# Side-chain swaps in a nanobody against thioredoxin

Target, thioredoxin: MKIKILGTGCPNCKVLEKNTKDAVEELKIKAEIEKVTDITKIMEYGIMSIPALVIDEKVVSYGKVLSSNEIKKLLK

Starting nanobody, numbered sequentially along the chain: QVQLVESGGGLVQAGDSLRVSCAGSGFDIEFKDLGWFRQAPGKEREFVASIEVLGKTEYADSVRGRFTISRDNAESMMYLQMNSLKPEDTAVYYCAAGSPLARRVDRPENYDYWGQGTQVTVSS

In silico complex, binder last:
């Protein structure tokens, strides 16, 4: 499983990254978590705002900071 | 427990409109991809429409332009607005919910939860 955090490193982006790591660990999922900070690459996903969460190339959230529990609901 | 319950089916004339509804309970509908499938007598269950967690929709070619899928996460509801109905649309309509991570939204095996179905009959 490959998870991408799209964002320029803002505080909300860091919180989303932490919540994602926590959710993956709690579910015991083997996942690579990558931060994507290049604005050109972020725009190729066609999202309206950051931070964004992408799981296996599917955008599942943008413009909000999902909690660890909400991310677990997406991963289950 | 997870439940999906369809309603709004019935008998209509060709050219009529009908809206079927799907109520979800026991889970947070917001975090699921949702779909409508249908099955006519003697046929396999076929894909009708899907709506993903972020609102992206997909339609079978046979219904594109006539049917509209929507979701109301706050009310835990999904809808299928069916316009310009044809006798060929006669089937049992099933709502379904599945993982937002599935690669194909048009495959029944990618949906974990199913309703009991509601009959839609379109007479000529």
């Amino acid at each position: 499983m490959k998870i991408k955090i799209l964002g320029t490193g803002c505080p909300n982006c860091k919180v989303l990254e932490k919540n994602t790591k926590d959710a993956v660990e709690e579910l015991k999922i083997k996942a690579e978590i990558e931060k994507v900070t290049d604005i050109t690459k972020i725009m190729e996903y066609g999202i309206m705002s950051i931070p964004a969460l992408v799981i296996d190339e599917k955008v599942v959230s943008y413009g909000k900071v999902l909690s660890s529990n909400e991310i677990k609901k997406l991963l289950k | 427990q997870v439940q999906l319950v369809e309603s709004g089916g019935g008998l209509v004339q060709a050219g009529d409109s009908l809206r079927v509804s799907c109520a979800g309970s026991g889970f947070d509908i917001e975090f699921k991809d949702l779909g409508w499938f249908r099955q006519a007598p003697g046929k396999e269950r076929e894909f009708v429409a899907s709506i993903e967690v972020l609102g992206k929709t997909e339609y079978a070619d046979s219904v594109r332009g006539r049917f509209t899928i929507s979701r109301d996460n706050a009310e835990s509801m999904m809808y299928l607005q069916m316009n310009s109905l044809k006798p060929e649309d006669t089937a049992v309509y099933y709502c379904a919910a599945g993982s937002p991570l599935a690669r194909r939204v048009d495959r029944p095996e990618n949906y974990d939860y199913w309703g009991q179905g509601t009959q839609v009959t379109v007479s000529s």

All structures and effects on binding below were computed, so they are plausible estimates rather than measurements.

## D28T and P100E

In the starting binder, Asp28 in CDR1 formed a salt bridge with target Lys73. Pro100 in CDR3 rested against target Leu74 and hydrogen-bonded through its backbone to target Lys58.

For binding, D28T with P100E was predicted to be strongly detrimental, and the starting sequence remained the working design. The variant could not be placed reliably on the target. Removing a charge pair while bringing a carboxylate near a leucine may have cost it twice.

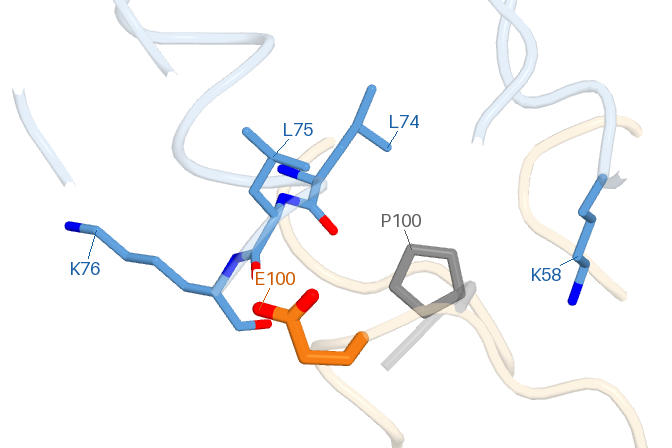
P100E laid onto the earlier pose near target Lys58 and Leu74, with the old side chain gray, the new one orange and target residues blue. Each close-up shows one of several predicted models, with close polar atoms joined by dashes; only those that persist from model to model count as bonds in the text.

## E30L and L101F

Binder Glu30 in CDR1 paired with target Lys64, while Leu101 in CDR3 lay against target Ile55 and Leu75.

E30L with L101F likely made a much looser binder, and neither swap was kept. No dependable binding geometry emerged. Leucine could not replace the charge pair, and a rigid phenyl ring may have fitted the hydrophobic patch poorly.

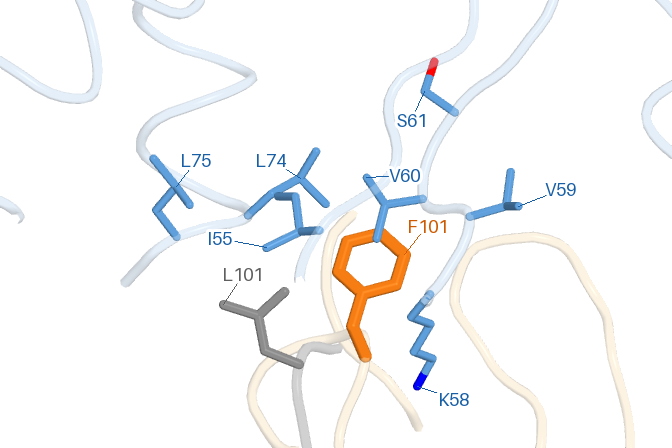
L101F overlaid on the earlier pose, among target Ile55, Val60, Leu74 and Leu75.

## L101W and R103K

Both swaps fell in CDR3, where Leu101 touched target Ile55 and Leu75 and Arg103 had no consistent partner.

With L101W and R103K adopted, the target was expected to be held more tightly, and this variant became the working design. Trp101 kept both of leucine's contacts and reached target Met1, Asp56 and Leu74, while Lys103 hydrogen-bonded to the backbone of that same Asp56. Binder Asp28 gained packing against target Lys73, binder Pro100 met target Val60, and the backbone of binder Ala102 bonded to target Lys58. Binder Leu54 lost touch with target Ser61. The broad indole probably covered the hydrophobic patch more fully, though its share could not be separated from the lysine's.

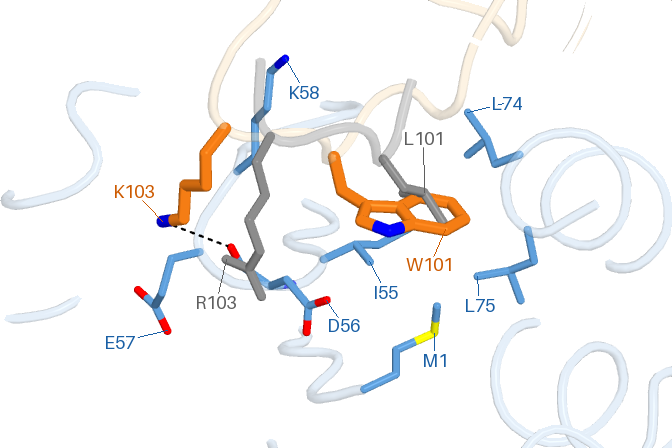
L101W and R103K with target Met1, Ile55, Asp56, Leu74 and Leu75.

## W101Q and A102P

Binder Trp101 spanned target Met1, Ile55, Asp56, Leu74 and Leu75, and the backbone of neighbouring Ala102 bonded to target Lys58.

Predicted affinity for W101Q with A102P was flagged as sharply down, so the variant was dropped. Its position on the target was uncertain. Glutamine offers little nonpolar surface, while proline restricts the backbone and lacks an amide hydrogen, so either could have disrupted the loop's fit.

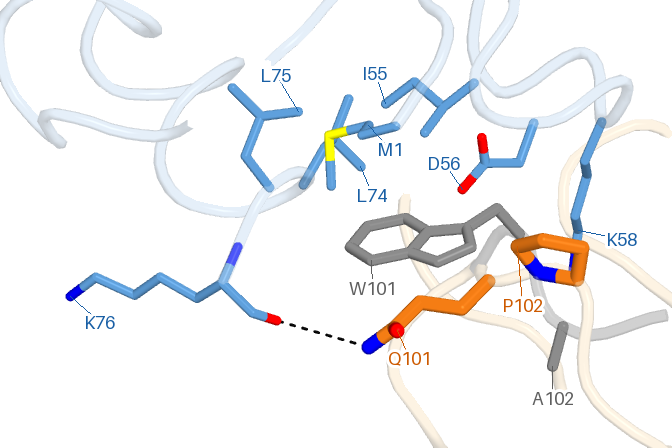
W101Q and A102P with target Met1, Ile55, Asp56, Lys58 and Leu75.

## D33L and A102G

Two binder residues engaged target Lys58: Asp33 in CDR1 through a salt bridge, and Ala102 through its backbone.

D33L with A102G was computed to be detrimental to binding and was not carried forward. Leu33 found no lasting contact, and Gly102 only grazed the lysine. Binder Pro100 lost its bond to that lysine too, and both it and binder Val53 came away from target Val60. Glycine may have made CDR3 too flexible, or a greasy leucine may have suited the charged surroundings poorly.

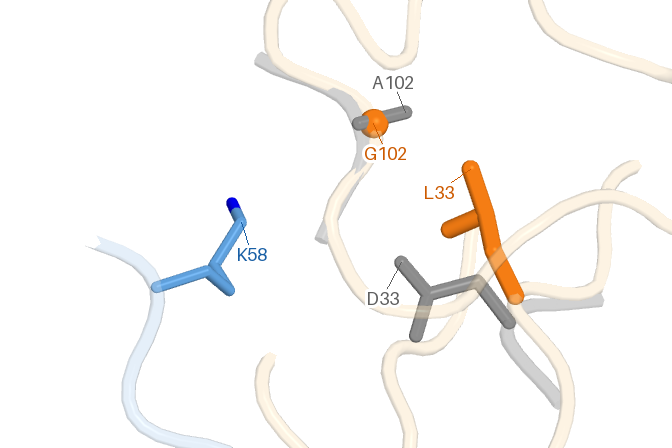
D33L and A102G beside target Lys58.

## F31N and V53I

Binder Phe31 in CDR1 lay across Glu70, Lys73 and Leu74 on a target helix. Val53 in CDR2 touched Val60 on a target strand.

Relative to the working design, F31N with V53I was modelled as a far looser binder and was set aside. No trustworthy complex was obtained. Small, polar asparagine probably could not cover the helix as a ring did, and isoleucine may have crowded the strand.

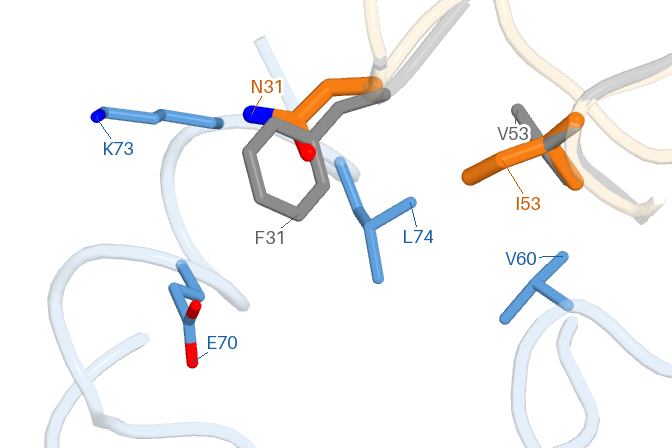
F31N and V53I laid onto the earlier pose, with target Val60, Glu70, Lys73 and Leu74.

## E52M and P100F

Binder Glu52 in CDR2 formed a salt bridge with target Lys58. Binder Pro100 bonded to the same lysine through its backbone and sat against target Val60.

Had E52M and P100F been adopted, the predicted hold on the target would have been much weaker. The variant had no well-defined placement. Methionine removed a countercharge for the lysine, and phenylalanine may have been too bulky for proline's place.

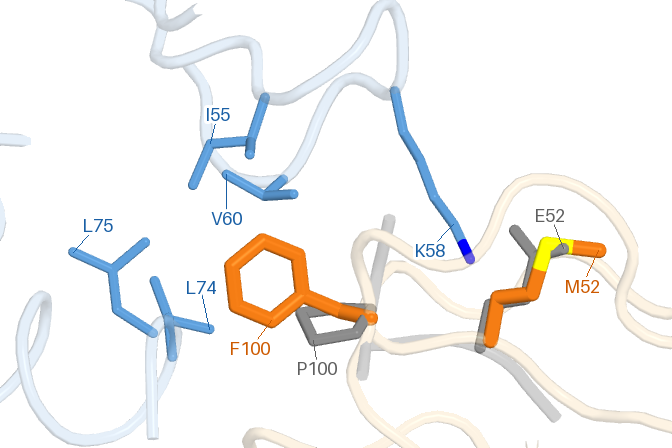
E52M and P100F with target Ile55, Lys58, Val60 and Leu74.

## P100Y and W101F

In the binder's CDR3, Pro100 contacted target Lys58 and Val60, and Trp101 covered the patch around target Met1, Ile55 and Leu75.

The computed affinity flag for P100Y with W101F pointed steeply down, and the working design stood. Tyr100 merely brushed target Lys58. Phe101 touched target Ile55, Val60 and Leu74 but missed Met1, Asp56 and Leu75. Binder Val53 shifted from target Val60 to Leu74, and binder Ala102 lost its backbone bond. New packing by binder Glu52 and Leu54, on target Lys58 and Ser61 respectively, did not compensate. The loop had probably been pushed out of its seat.

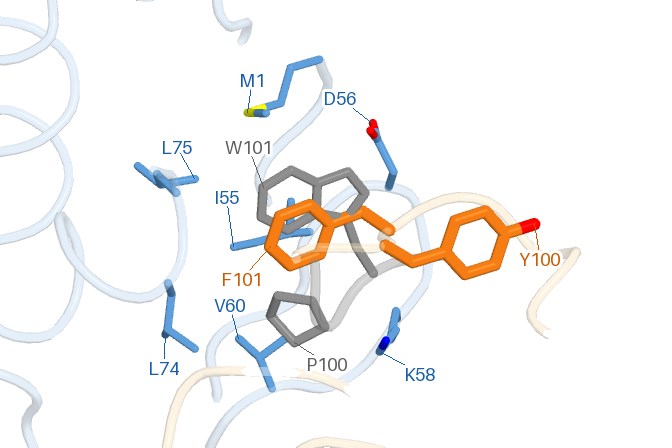
P100Y and W101F with target Met1, Ile55, Lys58, Val60 and Leu74.

## D28T and W101F

Binder Asp28 both lay against and charge-paired with target Lys73, while binder Trp101 reached target Met1, Ile55, Asp56, Leu74 and Leu75.

For binding, D28T with W101F was predicted to be highly detrimental, and it was discarded. No reliable contacts could be read. Neutral threonine and a smaller ring may have weakened two separate anchors at once.

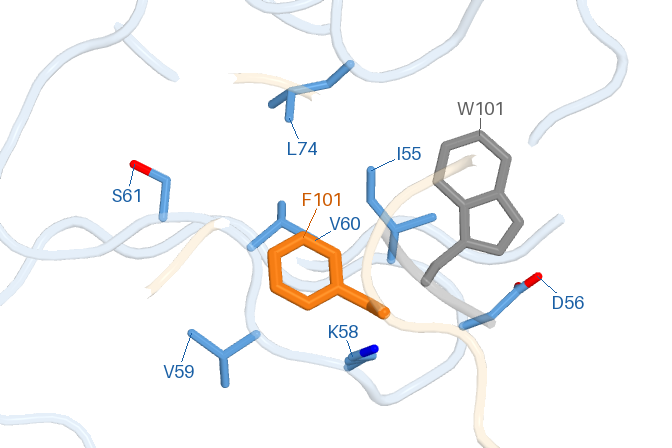
W101F overlaid on the earlier pose, near target Ile55, Asp56, Val60 and Leu74.

## F31Y and D33N

In the binder's CDR1, Phe31 covered target Glu70, Lys73 and Leu74, and Asp33 paired with target Lys58.

F31Y with D33N likely made a tighter binder, and both swaps joined the working design. Tyr31 preserved the ring's packing and added a hydrogen bond to target Glu70, whereas Asn33 had no stable partner. Binder Leu54 regained target Ser61, binder Trp101 lost target Leu74, and the backbones of binder Pro100 and Ala102 let go of target Lys58. The new hydroxyl was a plausible source of the gain, although it was not tested alone. The lost bonds to the lysine appeared dispensable in this setting.

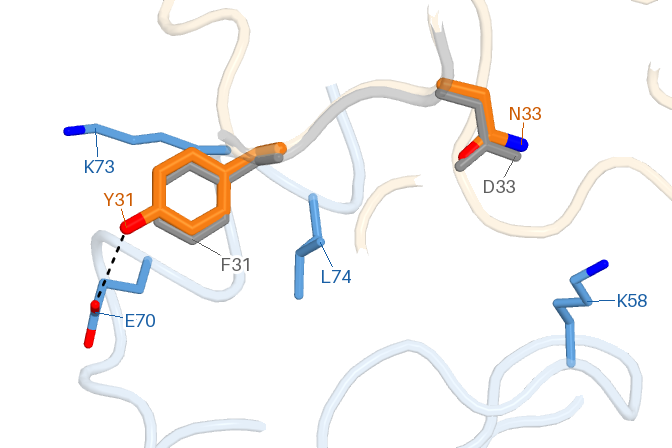
F31Y and D33N with target Lys58, Glu70, Lys73 and Leu74.

## K32E and L54I

Binder Lys32 in CDR1 hydrogen-bonded to the backbone of Lys76, the target's last residue. Leu54 in CDR2 lay along target Val59, Val60, Ser61 and Tyr62.

With K32E and L54I, the target was expected to be held far more weakly, so neither was retained. The binding arrangement was unresolved. Glutamate could not donate lysine's hydrogen bond, and isoleucine, branching closer to the backbone, may have lain less neatly on the strand.

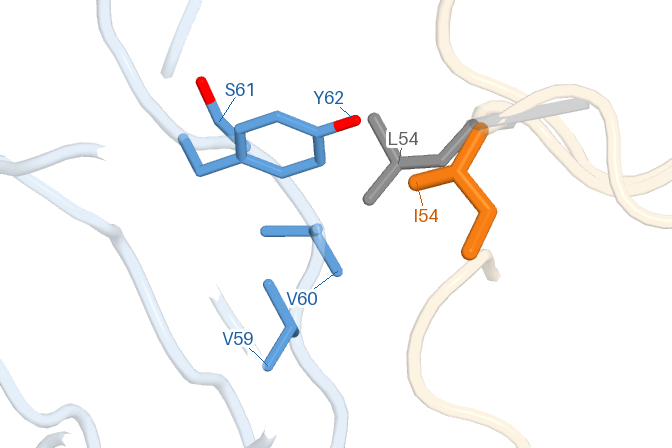
L54I laid onto the earlier pose, along target Val59, Val60, Ser61 and Tyr62.

## Y31N and P100R

Binder Tyr31 covered the target helix and bonded to its Glu70. Binder Pro100 now rested on target Val60 and Leu74.

Modelled affinity for Y31N with P100R was flagged as far lower, leaving the working design unchanged. No convincing placement was found. Losing the aromatic ring and putting a long, charged side chain against nonpolar residues were both plausible causes.

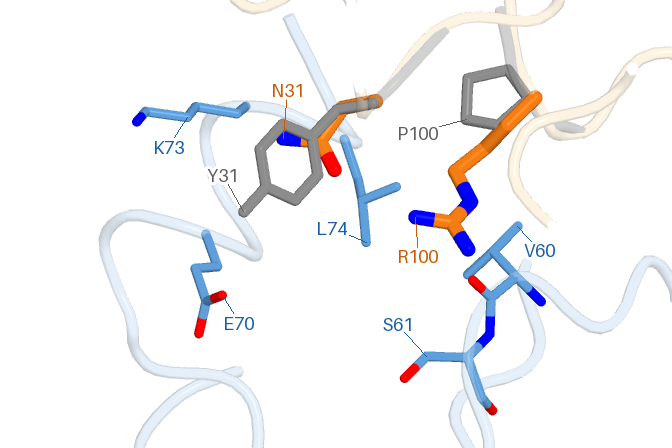
Y31N and P100R overlaid on the earlier pose, with target Val60, Glu70, Lys73 and Leu74.

## Y31F and P100I

These swaps removed the hydroxyl from binder Tyr31, the partner of target Glu70, and replaced binder Pro100 where it met target Val60 and Leu74.

Y31F with P100I was computed to be very detrimental to binding and was not kept. Phe31 retained the helix packing without the hydrogen bond, and Ile100 only skimmed target Lys58, Val60 and Leu74. Binder Trp101 left target Met1, gaining Val60 and a bond to the Leu74 backbone. Binder Glu30 paired with target Lys64, but binder Lys32 and Val53 lost their contacts. Since earlier working designs had tolerated Phe31, a loop distorted by the loss of proline seemed the likelier main cause.

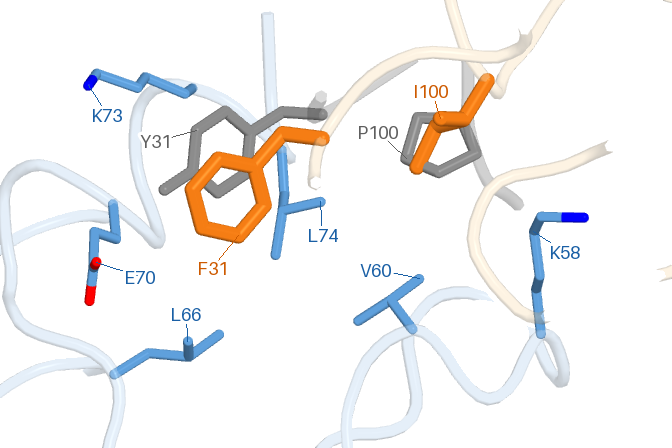
Y31F and P100I with target Lys58, Val60, Glu70 and Leu74.

## Y31Q and W101H

Binder Tyr31 sat on target Glu70, Lys73 and Leu74, and binder Trp101 on target Met1, Ile55, Asp56 and Leu75.

Y31Q with W101H was predicted to give a much looser binder, and the working design was retained. The complex could not be modelled with confidence. Both replacements can form hydrogen bonds, but they probably offered too little hydrophobic surface.

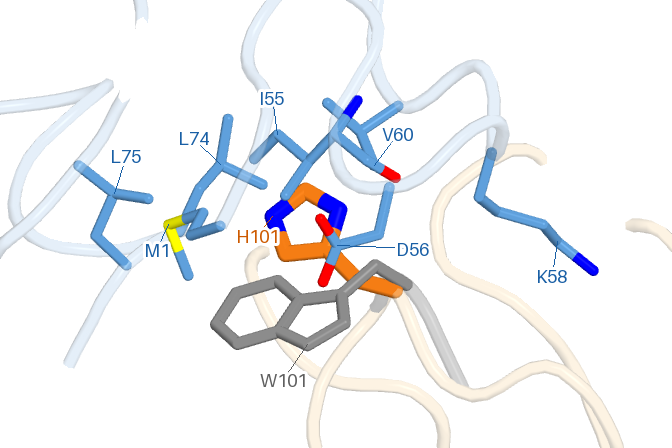
W101H laid onto the earlier pose, among target Met1, Ile55, Asp56 and Leu75.

## P100I and A102E

Binder Pro100 pressed against target Val60 and Leu74, whereas binder Ala102 made only glancing contact with target Lys58.

Adopting P100I and A102E would have left the target far more weakly held, by prediction, so both were dropped. Without a credible pose, there was no evidence that glutamate reached the lysine. Any attraction may have been outweighed by a change in loop shape.

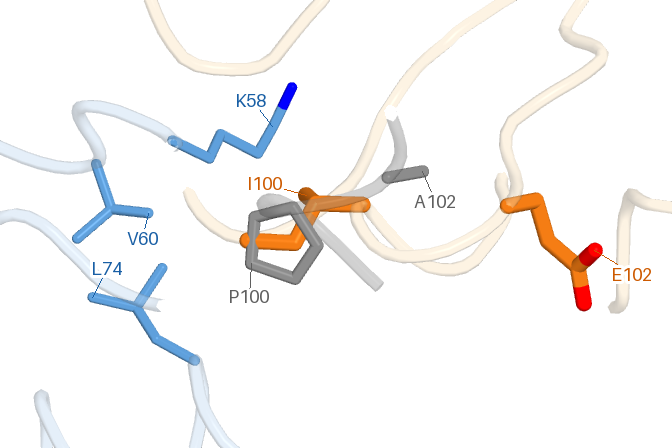
P100I and A102E with target Lys58, Val60 and Leu74.

## P100I and W101L

Binder Pro100 touched target Val60 and Leu74, and adjacent Trp101 covered target Met1, Ile55, Asp56 and Leu75.

The predicted affinity flag for P100I with W101L was down by a wide margin, and the variant was set aside. Ile100 touched target Leu74 and made a backbone bond to Lys58, but missed Val60. Leu101 reached only target Met1 and Leu75. Both side chains were hydrophobic, which suggested that shape and coverage mattered as well.

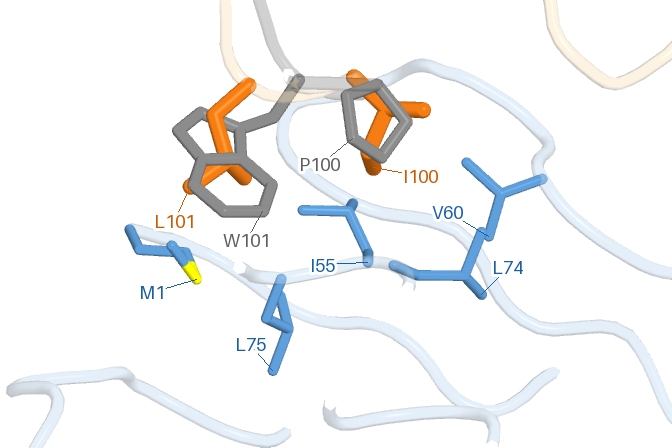
P100I and W101L, with the old binder laid onto the new pose, near target Met1, Ile55, Val60, Leu74 and Leu75.

## D28E and L54M

Binder Asp28 held target Lys73 through packing and a salt bridge. Binder Leu54 ran along the target strand from Val59 to Tyr62.

For binding, D28E with L54M was modelled as detrimental, and neither swap was taken up. Glu28 kept both interactions with the lysine, while Met54 kept target Val60, Ser61 and Tyr62 but lost Val59. That lost contact, or the cost of ordering two more flexible side chains, may explain the decline.

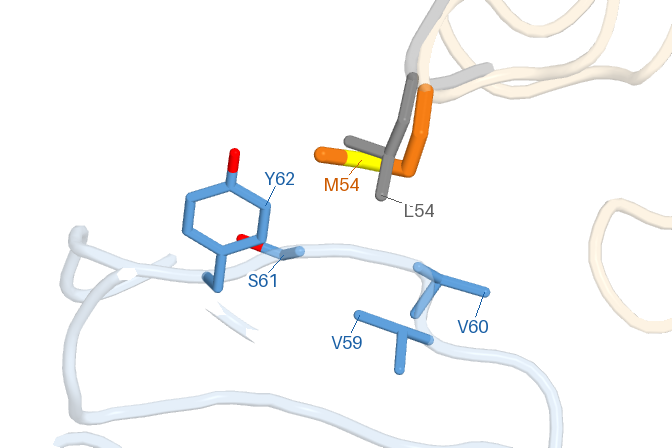
L54M beside target Val59, Val60, Ser61 and Tyr62.

## D28T and Y31F

Both binder residues faced the target helix, Asp28 pairing with its Lys73 and Tyr31 hydrogen-bonding to its Glu70.

D28T with Y31F likely made the binder far looser, and the working design stayed as it was. The variant's orientation was too uncertain to interpret. Removing both the charge and the hydroxyl may have left CDR1 poorly aligned on the helix.

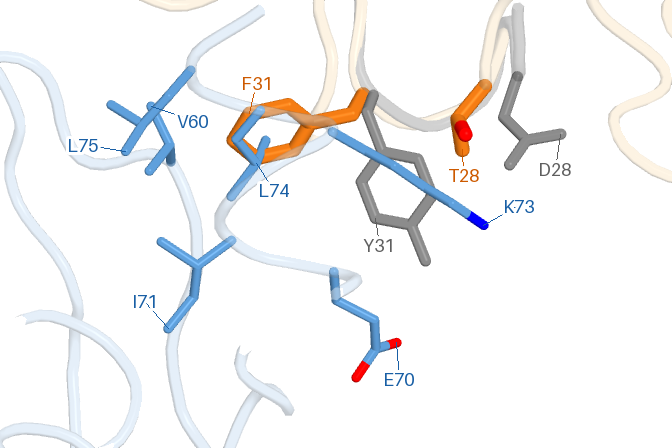
D28T and Y31F overlaid on the earlier pose, with target Glu70, Lys73 and Leu74.

## Y31W and P100W

Binder Tyr31 and Pro100 shared target Leu74, with the tyrosine also touching target Glu70 and Lys73, and the proline target Val60.

With Y31W and P100W in place, the expected hold on the target was much weaker, and the swaps were not adopted. No clear binding mode appeared. Two indoles may have overcrowded the space around that leucine, besides removing tyrosine's hydroxyl and proline's rigidity.

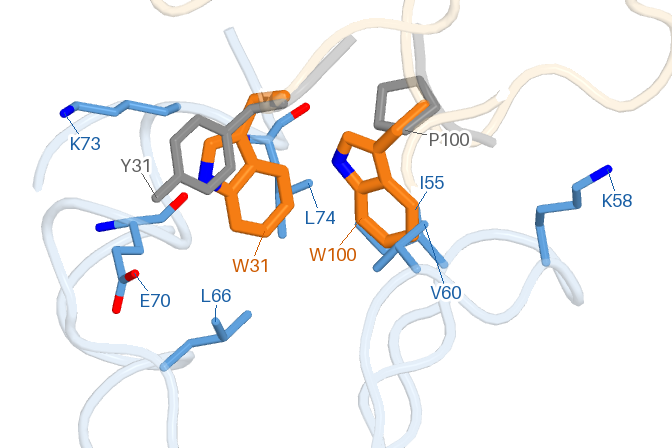
Y31W and P100W laid onto the earlier pose, with target Val60, Glu70, Lys73 and Leu74.

## The final design and the target's preferences

The best design carried F31Y, D33N, L101W and R103K. It was predicted to bind far better than the starting nanobody, with a confidently modelled interface.

Final sequence: QVQLVESGGGLVQAGDSLRVSCAGSGFDIEYKNLGWFRQAPGKEREFVASIEVLGKTEYADSVRGRFTISRDNAESMMYLQMNSLKPEDTAVYYCAAGSPWAKRVDRPENYDYWGQGTQVTVSS

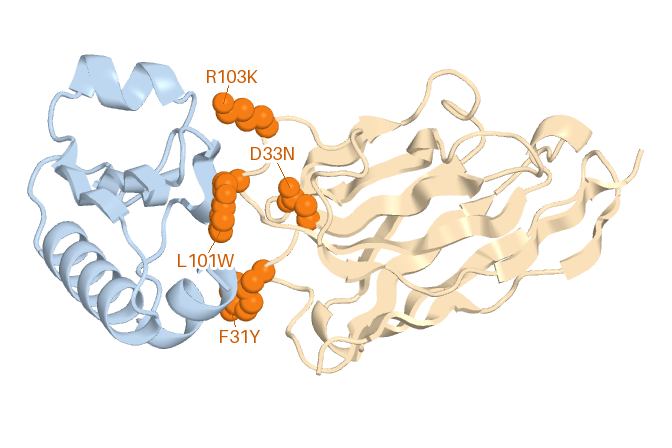
The whole final complex, with the target pale blue, the binder pale orange and the side chains that differ from the start as orange spheres.

Because every variant carried two swaps, preferences at single positions remained inferences. In the binder's CDR3, the predictions favored compact, rigid Pro100 against target Val60 and Leu74, followed by broad Trp101 over target Met1, Ile55, Asp56 and Leu75. In CDR1, they favored Tyr31, whose ring covered the target helix while its hydroxyl could bond to Glu70. Around it, acidic Asp28 paired with target Lys73, and Lys32 donated a hydrogen bond to the target's Lys76 backbone. In CDR2, they favored acidic Glu52 for target Lys58, with aliphatic Val53 and Leu54 along the target strand from Val59 to Tyr62. Binder position 33 did not need a charge, at least alongside Tyr31.

The predictions disfavored every variant that replaced binder Pro100, shrank Trp101, put a small polar residue at position 31 or neutralised position 28 or 52. Even those with conservative swaps at binder positions 53 and 54 fared worse. Overall, they favored closely fitted hydrophobic side chains between the target's strands and helix, bordered by polar partners for its charged residues.